Researcher: The target is Retrovirus-related Pol polyprotein from transposon TNT 1-94, from Lithospermum erythrorhizon: MSDEKTLTKIPHFDGHYDHWSELMENLLKVKGLWSMIEGGFVEPLDNALPNDHQMELLEESRVKDHQVKHYMFQAIEKTLFEQILDRRTSKIVWDALKKKYGGNAKVNR

The starting antibody Fv, with heavy (HC) and light (LC) chains each numbered sequentially, is: VH: EVQLQESGPGLVKPGGSLSLSCAASGFTLSDYFMSWVRQTPERGLEWVAYITKSGKTDYAPSTVKGRFTVSRDNAKNTLYLQMNSLTSEDTAVYYCAAEHFVMYLVFLYWGQGTLVTVSS VL: DIQMTQSPASLSASVGDRVTITCRASENIGIYVAWYQQKPGKSPKLLVYNAKILAEGVPSRFSGSGSGTDFSLTISSLQPEDFATYYCQHAYNDPATFGSGTKLEIK

Structure prediction before any mutation:
Amino acid sequence: MSDEKTLTKIPHFDGHYDHWSELMENLLKVKGLWSMIEGGFVEPLDNALPNDHQMELLEESRVKDHQVKHYMFQAIEKTLFEQILDRRTSKIVWDALKKKYGGNAKVNR
Amino acid sequence: EVQLQESGPGLVKPGGSLSLSCAASGFTLSDYFMSWVRQTPERGLEWVAYITKSGKTDYAPSTVKGRFTVSRDNAKNTLYLQMNSLTSEDTAVYYCAAEHFVMYLVFLYWGQGTLVTVSS
Amino acid sequence: DIQMTQSPASLSASVGDRVTITCRASENIGIYVAWYQQKPGKSPKLLVYNAKILAEGVPSRFSGSGSGTDFSLTISSLQPEDFATYYCQHAYNDPATFGSGTKLEIK
Repeated sequence: MSDEKTLTKIPHFDGHYDHWSELMENLLKVKGLWSMIEGGFVEPLDNALPNDHQMELLEESRVKDHQVKHYMFQAIEKTLFEQILDRRTSKIVWDALKKKYGGNAKVNR
Repeated sequence: EVQLQESGPGLVKPGGSLSLSCAASGFTLSDYFMSWVRQTPERGLEWVAYITKSGKTDYAPSTVKGRFTVSRDNAKNTLYLQMNSLTSEDTAVYYCAAEHFVMYLVFLYWGQGTLVTVSS
Repeated sequence: DIQMTQSPASLSASVGDRVTITCRASENIGIYVAWYQQKPGKSPKLLVYNAKILAEGVPSRFSGSGSGTDFSLTISSLQPEDFATYYCQHAYNDPATFGSGTKLEIK
């Protein structure tokens, strides 16, 4: 309860991906949102008409995806945000950061 | 610490009825989409019924629809399956299962299973 | 209904072997496939969802692949605790159906 602000503090991305990603993963797990990064958010196949169960799940997933993007956009600088051209899902944004700043990317800097 | 526990095994004669229960502990049942899945050696695993977080239900169409009713009591944190007009083909181990957060009808948490036997 | 055709039905292998189990859907189901492990007397355990995403806590020697109609589960270096029956399942629409299983036995 009093720890809510500490647990919800958004880790600032300062270029140190390995540390930042572990902090962000823990935050998302505490919030019940990590599944949006782990498995991702997948829209239905073309022209498929979702049943009521699929629709309910899909709407919930869309809300969670927006919540994760909200946290990630607060974590990164505006100039980095502008470099991520595809921002359709939180996983796409996450994977772009991982590709650019992940362990192997240190070698390329 | 997430646990699902089905009611104990049941024996019923053809044409009879049986109600299964599944108690959840370590989590709030209404935060999950829930299903019943059954298993026999001959037919393997078969999805039986689901109930959504909002309470919408559906059933496997050719085998159980019209005979089975899934329900939930949030105050008791318990899932139920009412089975009517039972036949020997309904003999199976019945599992309650909680769905994965992002994947439709994929089951992350499973109960231990309870055997239902329909025989004369 | 969508049928999931799983092969082989049984497989004998030794600790350390690389094992691949396949599953074919009767129609295009995109990536909507899950894999489960089940040991005798136990309930199924989710291993893989969305065709290739490992569920939390699943060892990295497991991997899933495929899309469309052809899917596989691979165990890269078989361990003693991996001897079990494995099921694929589609999660594309109602009813969700399972493969008939692959029993993996110690040689």

Modeller: All structures and binding effects here are computed predictions, not experimental findings.

Researcher: The first candidate has HC V102G, M103Q and Y104F. On the target, the valine rests against M36, the methionine grazes L57, and the tyrosine hydrogen-bonds to N51 while covering H53 and Q54. What happens?

Modeller: It scores above the start and becomes the best design so far. HC Q103 bonds to the target's G40 backbone, HC G102 makes only light contacts, and HC F104 keeps the ring packing without the hydrogen bond. Glycine may let the loop settle, though no replacement is isolated.

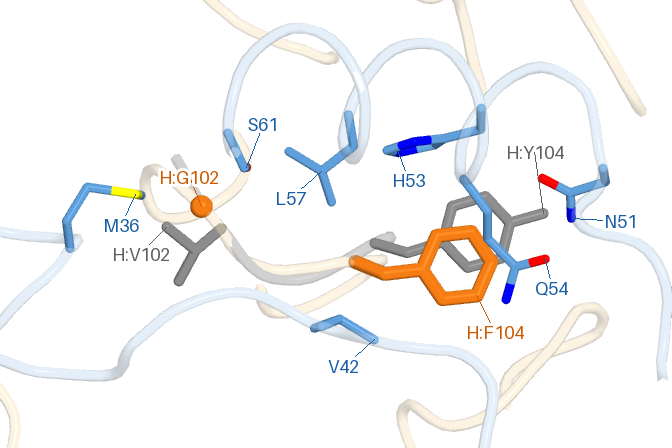
HC Y104F and V102G near target M36, N51 and H53, with old side chains gray, new ones orange and target residues blue. Each close-up shows one of several predicted models, with close polar atoms joined by dashes; some don't hold up in repeat predictions, and the text doesn't count them.

Researcher: Next come HC F33L, G102F and Q103I. The original phenylalanine lies against target H53, E56 and L57, the glycine skims S35 and M36, and the glutamine bonds to G40.

Modeller: This is far less likely to bind, by the model. No reliable pose emerges, so crowding at HC 102 is only a guess.

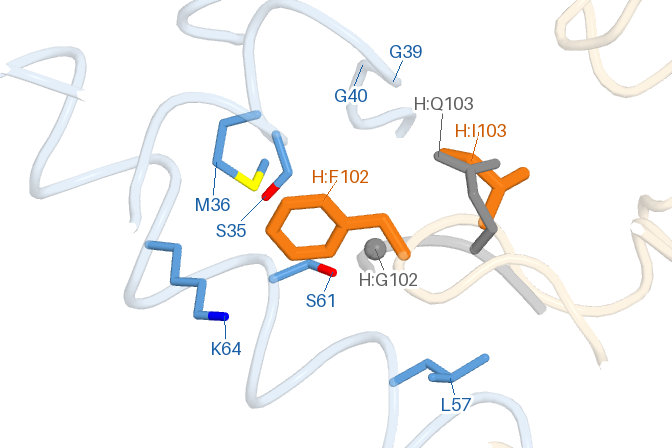
HC G102F and Q103I near target S35, M36 and G40.

Researcher: What about HC F104H with LC N28Y and Y32R? The phenylalanine covers target N51, H53 and Q54, the asparagine brushes L45, and the tyrosine meets V42 and L45.

Modeller: It scores far below the best design so far and cannot be placed confidently. Making two packing rings more polar may be costly.

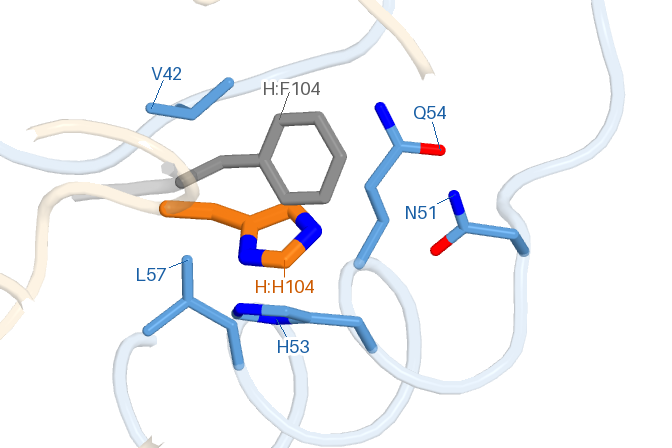
HC F104H, overlaid on the earlier pose, near target N51, H53 and Q54.

Researcher: And HC F101P and L105M with LC Y92A? The HC residues graze target S35 and H53 respectively. The tyrosine leans on target L45, its backbone bonding to Q54.

Modeller: This candidate is predicted to bind more tightly, and all three carry forward. The light contacts and backbone bond persist, so contacts hardly explain the gain. Proline might steady the loop.

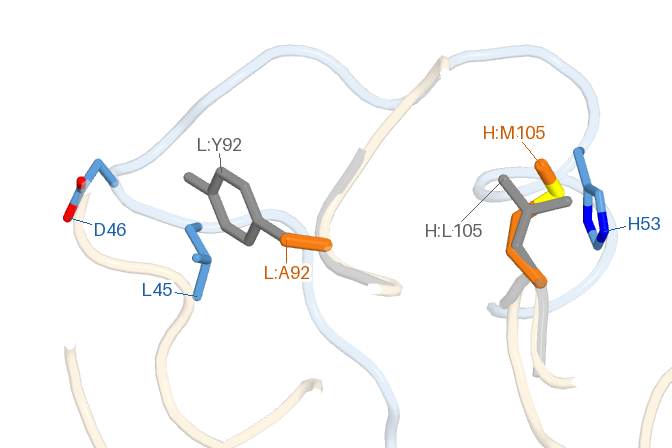
LC Y92A and HC L105M near target L45, D46 and H53.

Researcher: Now HC G102Y with LC A92G and D94R. The glycine skims target S35, G40, V42 and L57, the alanine's backbone bonds to Q54, and the aspartate bonds to N51.

Modeller: Predicted binding is much weaker. HC Y102 packs extensively, including against target M36 and F41, but both LC bonds disappear. Those losses may outweigh the packing, or the ring may strain the loop.

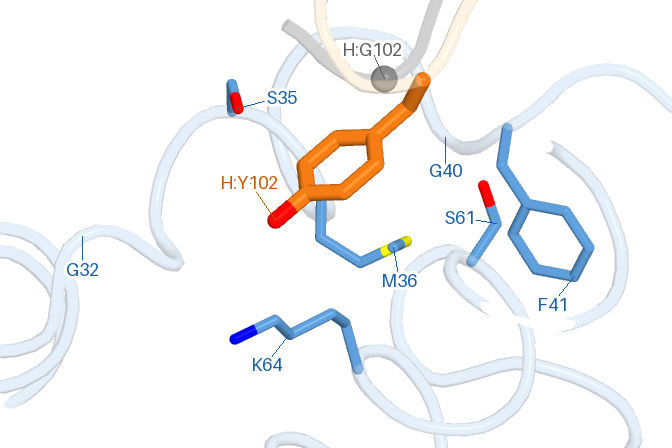
HC G102Y near target S35, M36, F41 and K64.

Researcher: How do LC G30N and D94E fare? The glycine brushes target L45, and the aspartate has that bond to N51.

Modeller: The pair scores above the best design so far, and both are kept. LC E94 still bonds to target N51, LC N30 only brushes L45, and LC A92 loses its backbone bond. Glutamate's longer reach may suit N51, but the contacts show no clear cause.

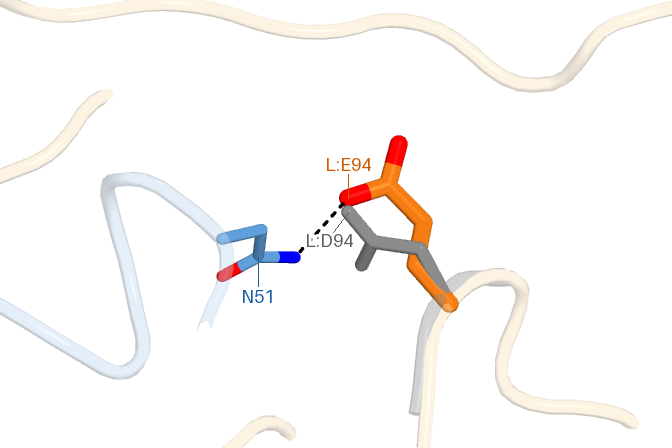
LC D94E beside target N51.

Researcher: Consider HC P101L with LC Y49V and N50H. The proline grazes target S35, the tyrosine packs against and bonds to E38, and the asparagine grazes G39.

Modeller: By the model, binding is far less likely, with no dependable pose. Valine cannot supply the tyrosine's hydrogen bond, which may contribute.

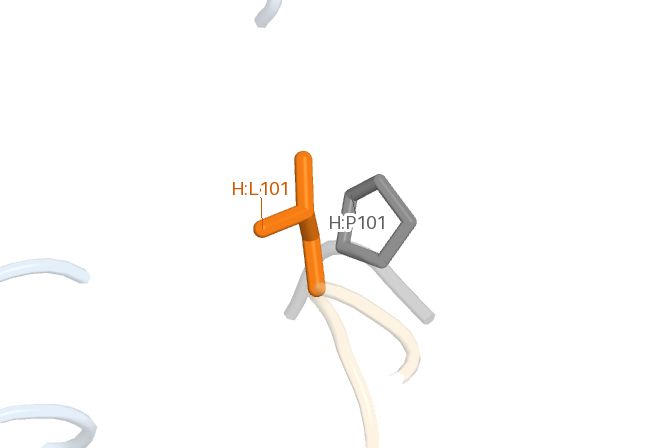
HC P101L, overlaid on the earlier pose, with no target residue close enough to draw.

Researcher: Next are HC Y50F and K53M with LC Y32L. HC Y50 touches target H53, and the lysine forms a salt bridge with E60. LC Y32 rests on target V42 and bonds to the E43 backbone.

Modeller: It scores far lower. HC F50 keeps its packing, but the salt bridge and E43 bond vanish, and LC L32 scarcely reaches target V42. The lost polar contacts probably matter.

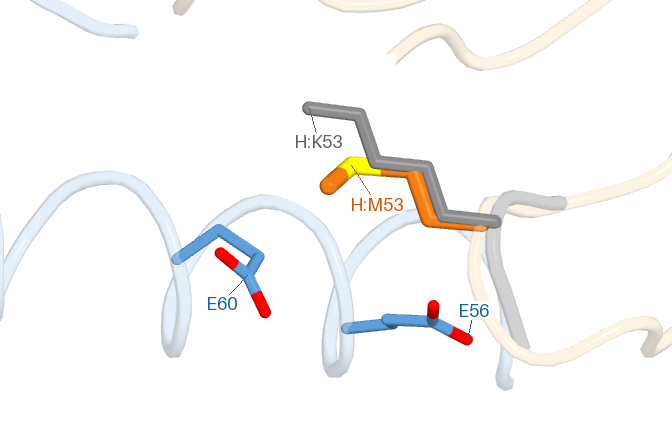
HC K53M near target E56 and E60.

Researcher: What of HC K53P and F104Y with LC Y32A? Besides its salt bridge, the lysine bonds through its backbone to target E56. The phenylalanine covers target H53 and Q54, and the tyrosine holds V42 and E43.

Modeller: It is predicted to bind more weakly. HC Y104 regains the bond to target N51, but the proline loses both polar interactions and the alanine has no steady contact. The regained bond apparently cannot compensate.

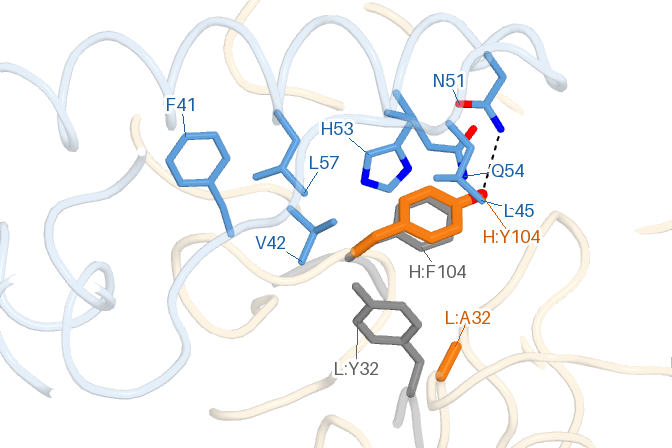
HC F104Y and LC Y32A near target V42, N51 and H53.

Researcher: And HC F33W with LC Y32R? The phenylalanine spans target H53, E56 and L57, while the tyrosine meets V42 and E43.

Modeller: This falls far below the best design so far. Both new residues keep those contacts, though HC E99 stops packing against target H53. The contacts leave so large a drop unexplained.

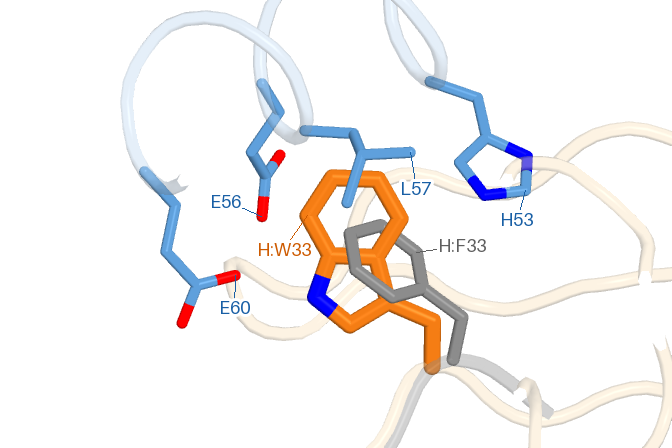
HC F33W near target H53, E56 and L57.

Researcher: Then HC F104Y and M105A, where the ring covers target H53 and Q54 and the methionine grazes H53?

Modeller: It scores about the same, so neither is kept. HC Y104 bonds to target N51, and HC A105 still grazes H53. The ring seems to matter more than its hydroxyl, unless the replacements offset each other.

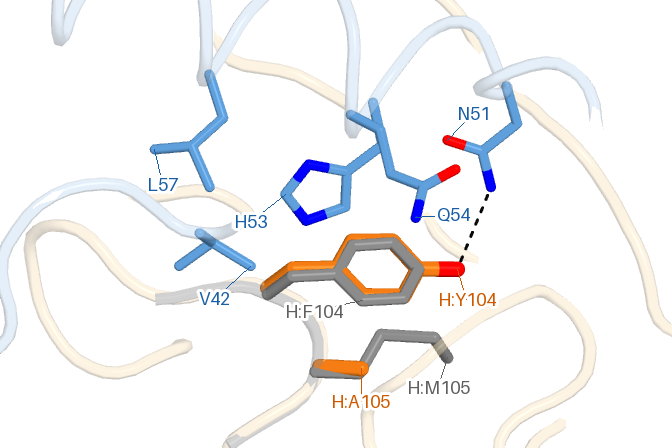
HC F104Y and M105A near target N51, H53 and Q54.

Researcher: Take HC M105N with LC Y32Q and I53K. The methionine skims target H53, the tyrosine holds V42 and E43, and the isoleucine lies against E38.

Modeller: Binding is predicted to be much weaker. LC K53 bonds to the target's E38 backbone, but LC Y49 loses hold of E38, and LC Q32 gives up the tyrosine's packing and bond. Disrupting both tyrosine sites plausibly outweighs the gain.

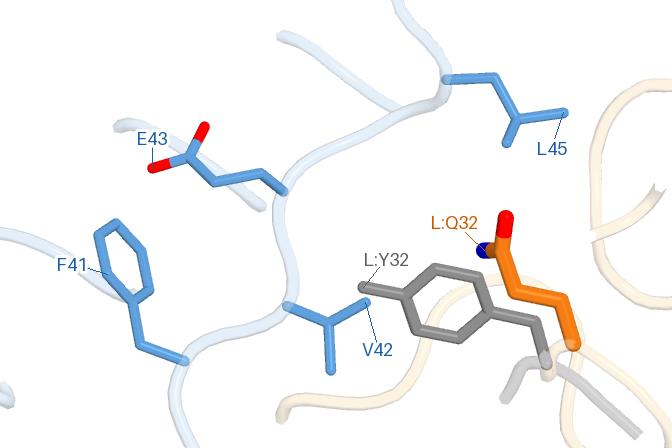
LC Y32Q near target V42, E43 and L45.

Researcher: What about HC Y50P and Q103M? The tyrosine sits against target H53, and the glutamine now only brushes G39, V42, H53 and L57.

Modeller: The model makes it less likely to bind. HC M103 settles against target G39 and V42, but HC P50 and E99 lack the earlier packing on H53. Proline may also distort its strand.

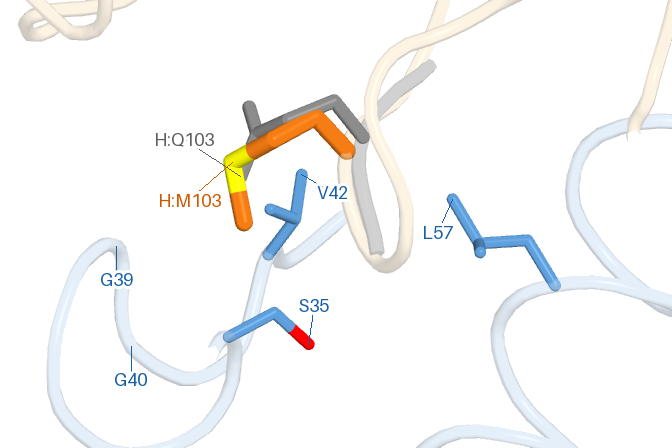
HC Q103M near target G39, G40 and V42.

Researcher: And HC P101N with LC Y32L? The proline grazes target S35, and the tyrosine engages V42 and E43.

Modeller: It scores below the best design so far. HC N101 makes only faint contacts. LC L32 packs against target V42 but has no hydroxyl for E43, a possible cost.

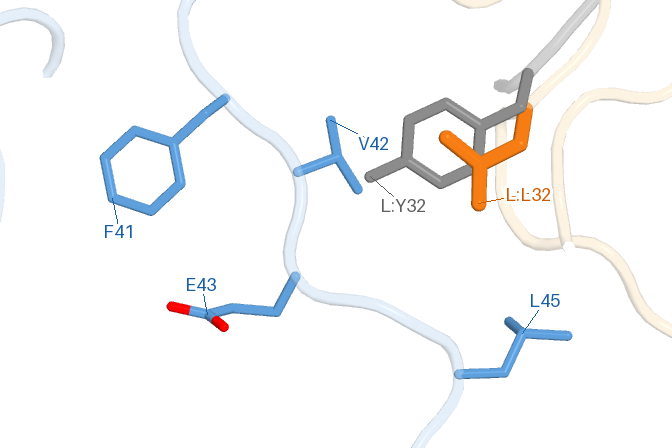
LC Y32L near target V42 and E43.

Researcher: Now HC G102N and F104Y with LC Y32V. The glycine skims target S35 and L57, the phenylalanine covers H53 and Q54, and the tyrosine again holds V42 and E43.

Modeller: Weaker binding is predicted. HC N102 bonds to target S35 and S61, and HC Y104 to N51. However, LC V32 keeps only the V42 packing, and LC Y49 releases target E38. The added bonds seemingly do not repay those losses.

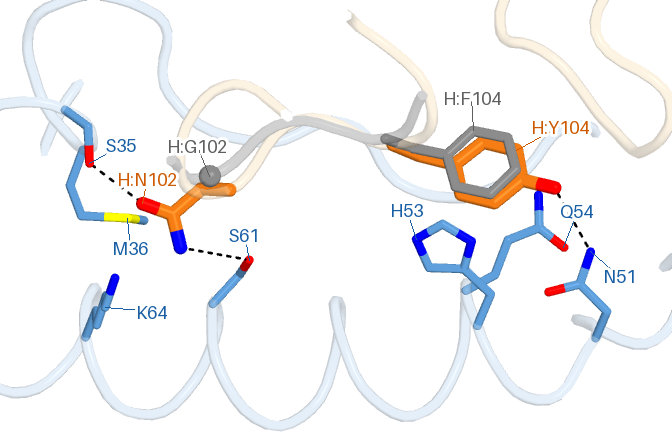
HC G102N and F104Y near target S35, N51 and S61.

Researcher: Which design is best overall?

Modeller: The sixth candidate, carrying HC F101P, V102G, M103Q, Y104F and L105M with LC G30N, Y92A and D94E. It scores far above the start, with a confidently predicted interface: VH: EVQLQESGPGLVKPGGSLSLSCAASGFTLSDYFMSWVRQTPERGLEWVAYITKSGKTDYAPSTVKGRFTVSRDNAKNTLYLQMNSLTSEDTAVYYCAAEHPGQFMVFLYWGQGTLVTVSS VL: DIQMTQSPASLSASVGDRVTITCRASENINIYVAWYQQKPGKSPKLLVYNAKILAEGVPSRFSGSGSGTDFSLTISSLQPEDFATYYCQHAANEPATFGSGTKLEIK

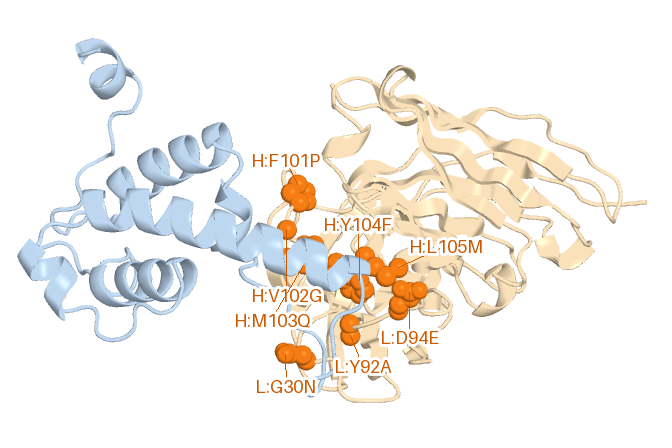
The final complex, with the target pale blue, the binder pale orange and changed side chains as orange spheres.

Researcher: What does this target want from a binder?

Modeller: The predictions favor aromatic rings at HC 33, 50 and 104 around the target's helical H53, which also bonds to HC E99. Along that helix, small hydroxyl residues, HC T52 and S54, bond to target E56, and positive HC K53 pairs with E60.

They also favor tyrosines at LC 32, for target V42 and E43, and LC 49, for target E38, each combining packing with a hydrogen bond. Acidic LC E56 and E94 meet target K29 and N51 respectively, and alanine suffices at LC 92 beside target L45.

Because replacements always come in groups, individual effects remain inferences. Still, the predictions argue against replacing LC Y32, enlarging HC G102, putting proline at HC 50 or 53, or trading established contacts for extra ones elsewhere.